User: I'm looking at one face of a helix-turn-helix transcriptional regulator from Morganella morganii. It is a mostly helical surface where greasy side chains sit among lysines and acidic residues, and a nanobody covers it. These are the two starting sequences, each numbered sequentially from its first residue.
Target: MSLNQSDRMSLNKSAGALIRDLRKKKKISGEVLAGFVGVTQQQISRYERGETELTLGKLQEIAGFLGLSFWQFTDLLYSYHIKYINKK
Starting nanobody: QVQLQESGGGLVQAGGSLRLSCAASGSTDNIFVMGWYRQAPGKEREFVAGILAFRTTEYADSVKGRFTISRDNDTVYLQMNSLKPEDTAVYYCAAGDLNLGYRIEDMAYWGQGTQVTVSS

Co-folded model of the target and the binder:
Amino acid sequence: MSLNQSDRMSLNKSAGALIRDLRKKKKISGEVLAGFVGVTQQQISRYERGETELTLGKLQEIAGFLGLSFWQFTDLLYSYHIKYINKK
Amino acid sequence: QVQLQESGGGLVQAGGSLRLSCAASGSTDNIFVMGWYRQAPGKEREFVAGILAFRTTEYADSVKGRFTISRDNDTVYLQMNSLKPEDTAVYYCAAGDLNLGYRIEDMAYWGQGTQVTVSS
């Protein structure tokens, strides 16, 4: 079963929240993350708010900068998403 | 605040098995990393096994192949098989938020410990 549009947007929000919380835990500014990834600080903010979709490659770049393998990131993303939908 | 409660410790003969449990309660929404540590008399506390979220596990070399960590919601388990006298220690459950490793100084919450004694 594939995700519908609403499910994809909620997953984007979970991924964005995870990125933001990991970044803040490591005390990395949005500007620093943007510089590493090669995007604007505004684009990082949009990623973190779940306002735009992230490609798998971009997720891998961000996860790697934050010290995670892609698979560690997806394990955490699963946990974040479950907690997100359970808070409704 | 998060409270961790271990159970399942006891006395067992070498070669035997025990299963430890650790239940987390309180404000558990921010718990992502859980792990088991142990401390033998006169030694420093050491990492035994850890689990990131629900699937990604790590083990100390001394317990690989004998111990298995697993997690169901906010309860973490440690299945200990083929126990040896050197496994004798107090076993502590620990939890952290977004730690990316299992260093003792990174774990935010600790249980009171449960004694495991393996007789020869």
Which residues meet?

Model: On the target, D21, L22, K25 and K26 line one side, Q72, D75, L76, Y78, S79 and Y80 lie in the middle, and K83 and K87 sit towards the far end. The nanobody's CDR1 reaches K83 and K87 through D29, I31 and F32. CDR2 covers the middle with L52 to T56, and CDR3 places D97, L98 and L100 near the first group and L68. Nothing here has been tested at the bench: the structures and the effects on binding are all computed. The starting design is the first incumbent.

User: The first mutant is F32Y. F32, in CDR1, packs against target residues L76, S79, Y80 and K83. Briefly: F32Y and binding?

Model: No effect is predicted, so the incumbent stays. Y32 keeps all four contacts, and binder L100 also reaches L22. Both side chains are large aromatic rings, which probably explains why the added hydroxyl matters little.

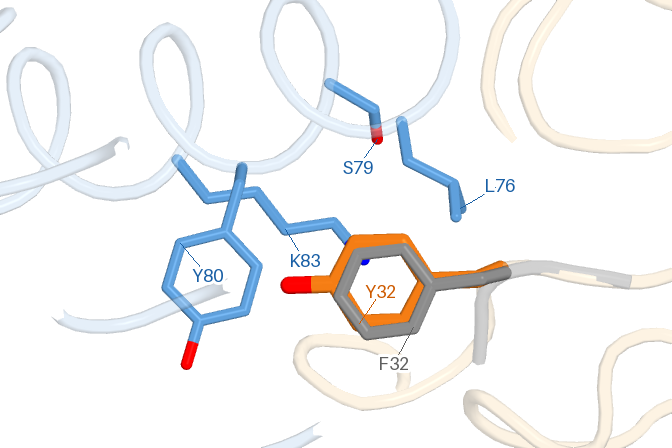
F32Y in close-up with target residues L76, S79, Y80 and K83; the old side chain is gray, the new one orange and the target's residues blue. Here and below, any dashes link polar atoms that lie close in one sampled model; the text follows the consensus of the predictions, so the two can differ.

User: Next is A53V/D97F. A53, in CDR2, packs on D75, while D97, in CDR3, forms a salt bridge with K25. Predict the consequence of A53V/D97F for target engagement.

Model: Probably weaker engagement, and the incumbent is kept. The model gives no trustworthy placement for this mutant, so there are no new contacts to read. Phenylalanine cannot replace the negative charge that paired with K25, a likely cost, but the two replacements were not separated.

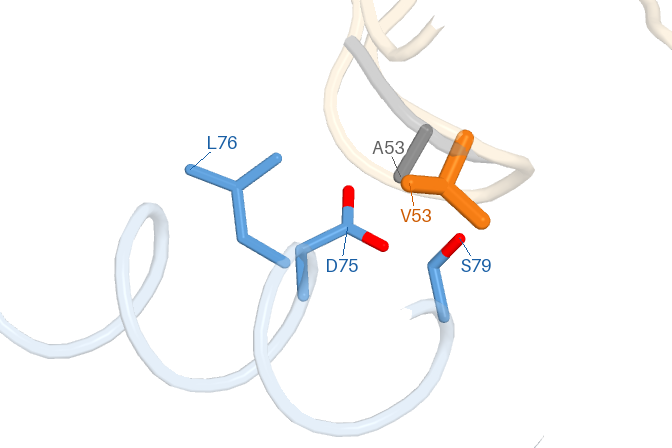
A53V in close-up, with target residues D75, L76 and S79.

User: Now I31M. I31 is in CDR1, and its backbone hydrogen-bonds to K83. If you have time, could you check for me whether I31M gives the target a stronger partner than the incumbent?

Model: No, an equivalent one by prediction, and the incumbent remains. M31 has no lasting contact with the target, but elsewhere R55 gains a salt bridge with D75 and L98 packs on L76. Those gains may offset the lost hydrogen bond.

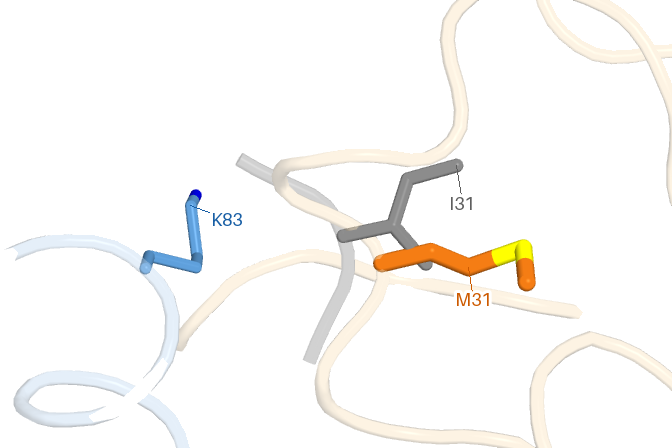
I31M in close-up, with target residue K83.

User: The next mutant changes three CDR2 positions: L52Q/F54Q/R55G. L52 packs on Q72 and L76, F54 packs on Y78 and S79, and the backbone of R55 hydrogen-bonds to D75. Will the target be bound less tightly after L52Q/F54Q/R55G?

Model: Yes, less tightly, according to the prediction, so the incumbent holds. No reliable pose emerges to show what replaces the old contacts. Exchanging two greasy side chains for polar ones probably weakens the packing, though the share of each replacement is unknown.

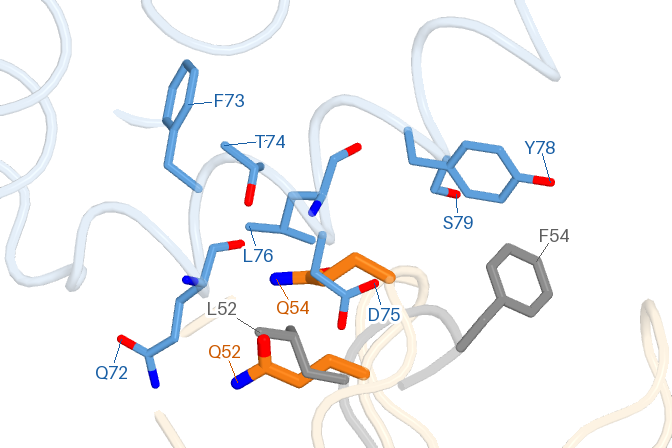
L52Q and F54Q, laid onto the earlier design's pose, near target residues Q72, D75, L76, Y78 and S79.

User: Take R55 on its own, with R55I. In the incumbent its backbone bonds to D75. Rate R55I as positive, negative, or null for affinity.

Model: Positive, most likely, and this mutant becomes the incumbent. I55 keeps the backbone hydrogen bond to D75 and now packs its side chain there too, while L100 loses its contact with K26. The added side-chain packing is a plausible source of the predicted gain.

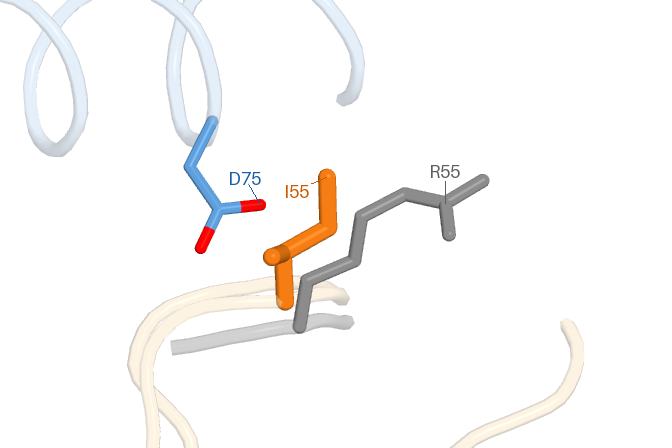
R55I in close-up, with target residue D75.

User: From that design comes D29L/Y102F. D29, in CDR1, bonds to K83 through its backbone and packs on K87. Y102, in CDR3, has no steady contact. Briefly: D29L/Y102F and binding?

Model: It impairs binding, by prediction, and the R55I design stays the incumbent. L29 keeps the backbone bond to K83 but loses K87, and F102 still touches nothing steadily. Losing an acidic side chain near lysines may contribute, but this pair alone cannot assign the blame.

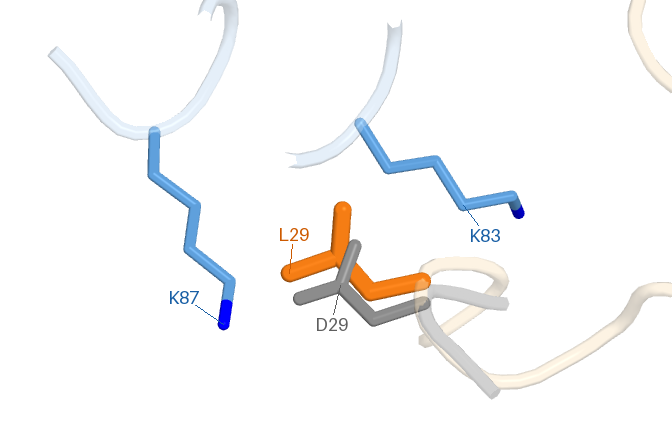
D29L in close-up, with target residues K83 and K87.

User: Now D29L/F32L/A53G. D29 has the contacts just described, F32 packs on L76, S79, Y80 and K83, and A53 packs on D75 and L76. Predict the consequence of D29L/F32L/A53G for target engagement.

Model: Probably much stronger engagement, and this mutant is the new incumbent. L29 now packs on Y80, K83 and Y84, L32 keeps only L76, and G53 makes only slight contact with D75 and L76. Framework residue D74 gains a salt bridge with K83. D97 trades its salt bridge with K25 for a backbone hydrogen bond, L98 packs on K25, and T56 loses its hydrogen bonds to D75. The broader greasy contact of L29 may help, but credit belongs to the set of three.

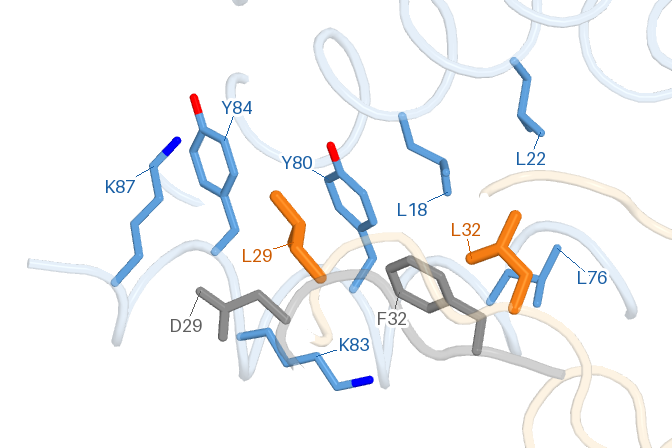
D29L and F32L in close-up, with target residues L76, Y80, K83 and Y84 among those drawn.

User: Next is I104L. I104 is in CDR3 and makes no steady contact with the target. If you have time, could you check for me whether I104L gives the target a stronger partner than the incumbent?

Model: No, an equivalent one is expected, so the incumbent is unchanged. L104 also lacks a steady contact. One greasy side chain replaces another away from the target, which fits the flat result.

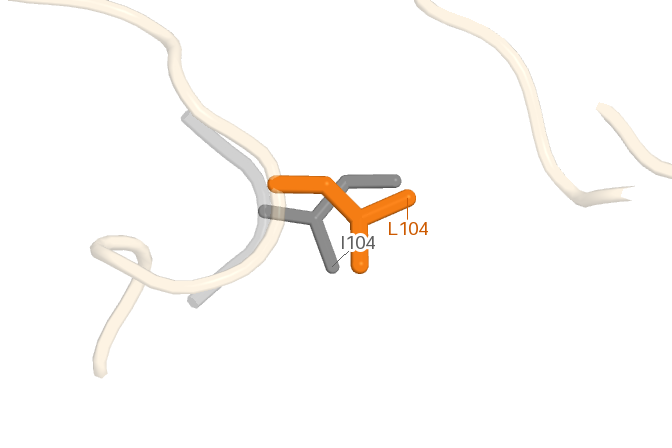
I104L in close-up, with no target residue close enough to be drawn.

User: And E58D? E58, in CDR2, also lacks a steady target contact. Will the target be bound less tightly after E58D?

Model: No, equally tightly, as far as the model can tell, and the incumbent stays. D58 makes no steady contact either. The negative charge is kept and only the length changes, so little difference is unsurprising.

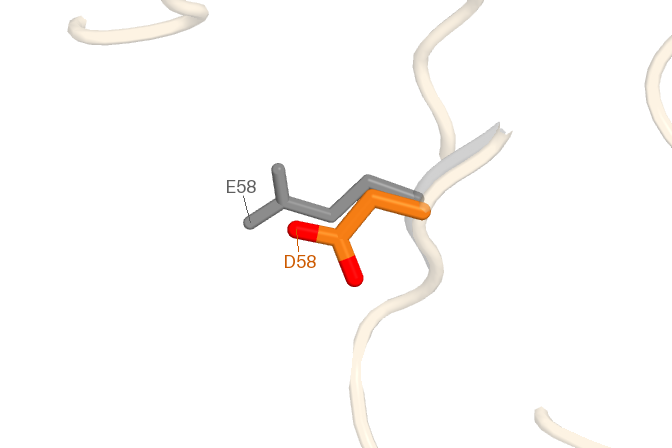
E58D in close-up, with no target residue near enough to be drawn.

User: Y102F now comes alone. Y102 still has no steady contact. Rate Y102F as positive, negative, or null for affinity.

Model: Null, most likely, and the incumbent is kept. F102 remains clear of the target, so losing a hydroxyl there probably costs nothing. That makes Y102F a less likely culprit in the earlier D29L/Y102F mutant, though that pair was judged in a different background.

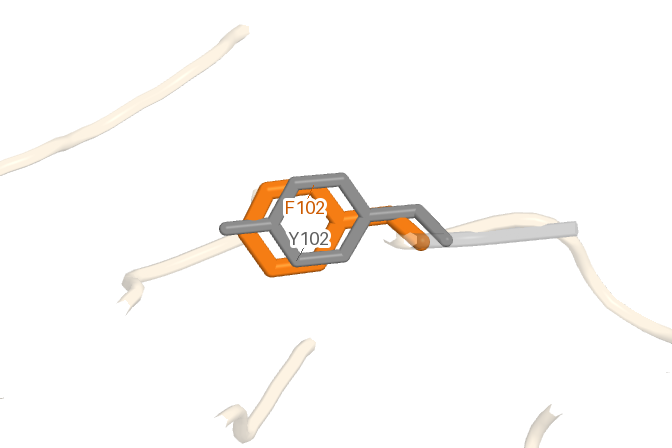
Y102F in close-up, with no target residue within drawing distance.

User: Back to CDR2, with L52E. L52 packs on Q72 and L76. Briefly: L52E and binding?

Model: It impairs binding badly, by prediction, and the incumbent stands. The model finds no dependable pose, so the new contacts are unknown. A negative charge is probably a poor substitute for a greasy side chain beside L76, with acidic D75 also close by.

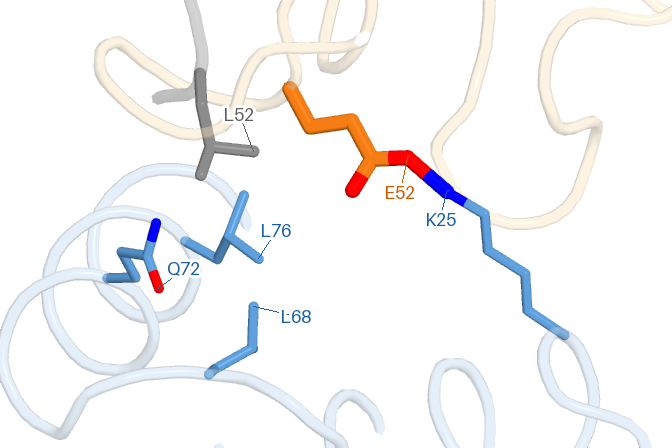
L52E in close-up, with target residues K25, L68, Q72 and L76.

User: The next mutant is G53A/F54L. G53 only grazes D75 and L76, while F54 packs on Y78 and S79 and bonds to D75 through its backbone. Predict the consequence of G53A/F54L for target engagement.

Model: Probably far weaker engagement, so the incumbent remains. Again the predicted pose is too uncertain to interpret. Losing the aromatic ring beside Y78 is one possible cause and the extra methyl at 53 another; the two are not separated.

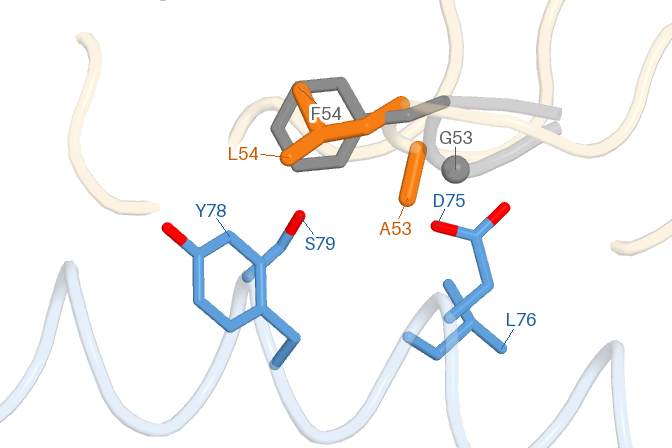
G53A and F54L in close-up, with target residues D75, L76, Y78 and S79.

User: Now I31L/L52V/D97E. I31 lightly touches K83, L52 packs on Q72 and L76, and D97 makes a backbone hydrogen bond to K25. If you have time, could you check for me whether I31L/L52V/D97E gives the target a stronger partner than the incumbent?

Model: No, a much weaker one is predicted, and the incumbent is retained. There is no settled pose to explain the loss. All three replacements are chemically conservative, so size or shape may matter, but which position is responsible stays open.

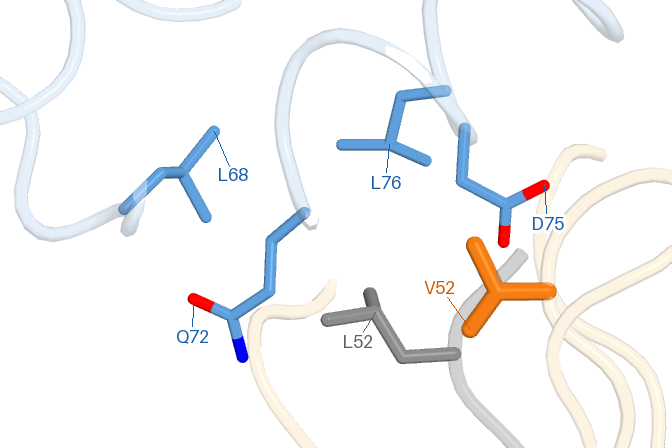
L52V in close-up, with target residues L68, Q72, D75 and L76.

User: L32I is a single replacement in CDR1, where L32 packs on L76. Will the target be bound less tightly after L32I?

Model: Yes, far less tightly, on the model's estimate, and the incumbent stays. I32 packs on Y80 instead of L76, and L29 gives up Y80, K83 and Y84 for K87. I31 and T56 gain backbone hydrogen bonds to K83 and D75, evidently without compensating. As the two side chains are equally greasy, the difference is probably one of shape.

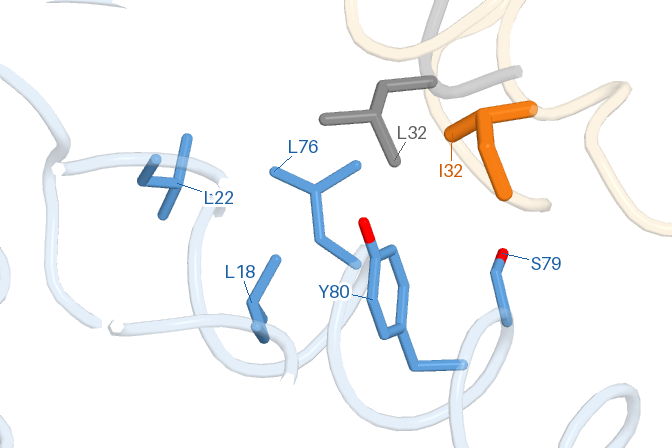
L32I in close-up, with target residues L76, S79 and Y80 among those drawn.

User: In CDR3, consider L98H. L98 packs on D21 and K25. Rate L98H as positive, negative, or null for affinity.

Model: Negative, most likely, and strongly so; the incumbent is kept. H98 holds K25 but loses D21, while L29 loses Y80, L32 loses L76 and L100 loses L22. T56 regains hydrogen bonds to D75 and L52 packs there, yet the prediction still falls. Histidine's greater polarity probably suits this packing position poorly.

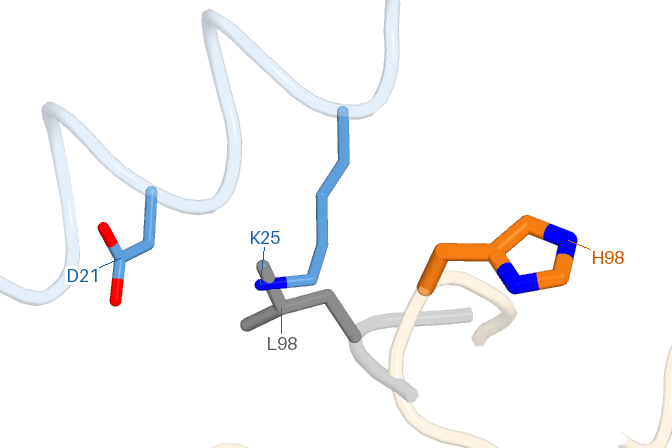
L98H in close-up, with target residues D21 and K25.

User: T56Y/L100I spans two loops. T56, in CDR2, barely meets Q72, and L100, in CDR3, packs on L22 and L68. Briefly: T56Y/L100I and binding?

Model: No effect is predicted for the pair, so the incumbent holds. Y56 packs on W71, Q72 and D75 and adds a backbone hydrogen bond to D75, while I100 keeps L68 but loses L22. I31 also bonds to K83 through its backbone, L32 reaches L18 and F54 reaches I82. The contacts alone would suggest a gain, so they do not explain the flat result.

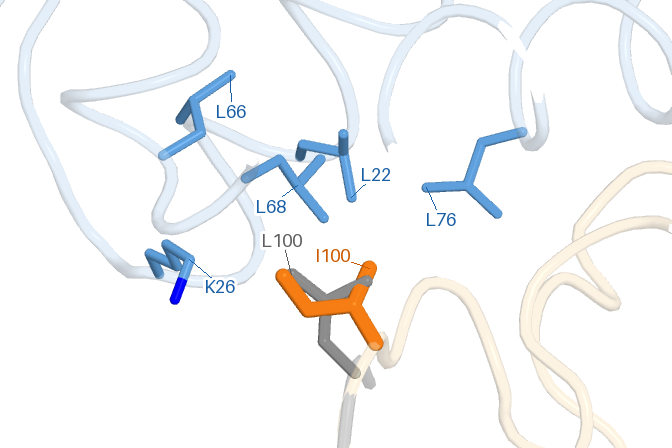
L100I in close-up, with target residues L22, K26, L66, L68 and L76.

User: A related pair is T56N/L98I, starting from the same T56 contact with Q72 and L98 packing on D21 and K25. Predict the consequence of T56N/L98I for target engagement.

Model: Probably far weaker engagement, and the incumbent stays. N56 gains two hydrogen bonds to D75, one from its backbone. I98 packs on L22 and K25 but not D21, and L29 loses Y80 and Y84. Isoleucine is as greasy as leucine, so its different shape may be part of the problem, but the pair leaves that unproven.

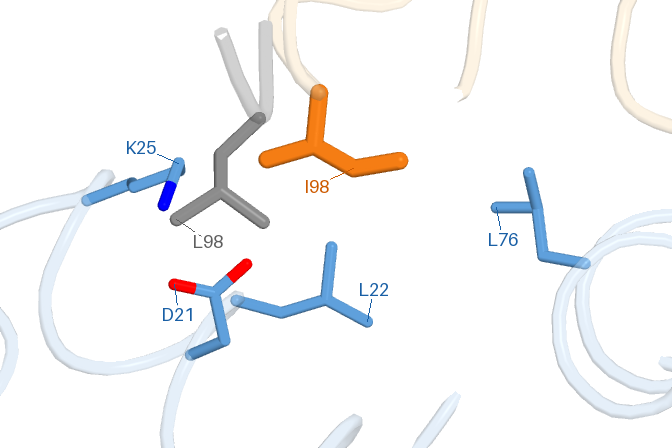
L98I in close-up, with target residues D21, L22, K25 and L76.

User: Then F54R/E58D. F54 packs on Y78 and S79 and bonds to D75 through its backbone; E58 has no steady contact. If you have time, could you check for me whether F54R/E58D gives the target a stronger partner than the incumbent?

Model: Yes, a stronger partner is predicted, and this mutant becomes the incumbent. R54 keeps the backbone bond and Y78, and adds a salt bridge with D75; it loses S79, and L52 loses Q72. D58 still touches nothing steadily. E58D alone was neutral in the same background, so the gain probably comes mainly from F54R, whose positive charge suits acidic D75.

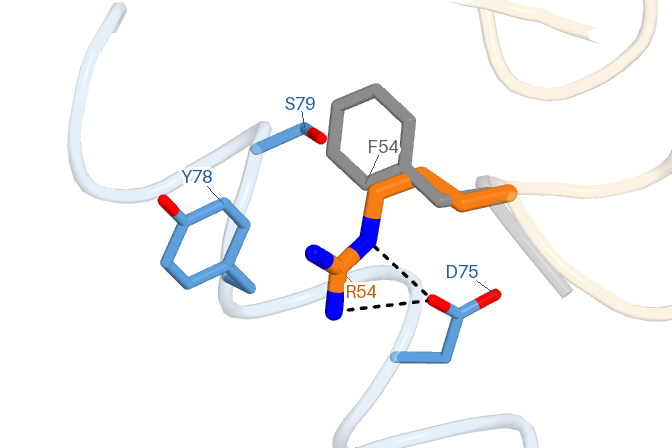
F54R in close-up, with target residues D75, Y78 and S79.

User: Which design is best overall, and how does it differ from the start?

Model: The best is this F54R/E58D mutant, predicted to bind far better than the starting design. It carries D29L, F32L, A53G, F54R, R55I and E58D.
Final nanobody: QVQLQESGGGLVQAGGSLRLSCAASGSTLNILVMGWYRQAPGKEREFVAGILGRITTDYADSVKGRFTISRDNDTVYLQMNSLKPEDTAVYYCAAGDLNLGYRIEDMAYWGQGTQVTVSS

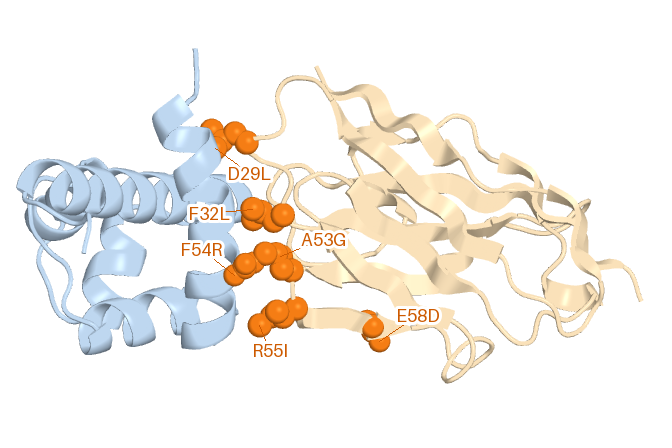
The whole final complex, with the target in pale blue, the binder in pale orange and the side chains that differ from the start as orange spheres.

User: So what does this target want from a binder?

Model: The predictions favor a greasy core with well-placed charges around it. In CDR2, position 52 should stay leucine against L76: glutamate alone is heavily penalized, and mutants containing glutamine or valine also fall. Position 54 favors arginine, which can pair with D75 while touching Y78, and position 55 favors isoleucine packed on D75. Glycine at 53 belongs to the best design, but its own share is unknown.

In CDR1, leucine at 32 suits L76, and isoleucine there is strongly disfavored, although tyrosine matched phenylalanine in the starting design. Leucine at 29 can pack along Y80, K83, Y84 and K87, but its value seems to depend on context, since it appears in both a weaker and a much stronger mutant.

In CDR3, leucine at 98 is the safest choice against D21 and K25; histidine is poor, and isoleucine is doubtful. Leucine at 100 packs on L22 and L68, and isoleucine may be tolerated. Aspartate at 97 is worth keeping near K25, though its replacements were only tried in groups.

The lysines also favor acidic partners, as with framework D74 and K83, whereas framework R71 leaves an unhelpful like charge near K83. Positions 58, 102 and 104 offer little, because they do not steadily touch the target. Above all, avoid putting negative charge into the greasy centre, and do not assume that a similar side chain, or an extra hydrogen bond, will preserve predicted binding.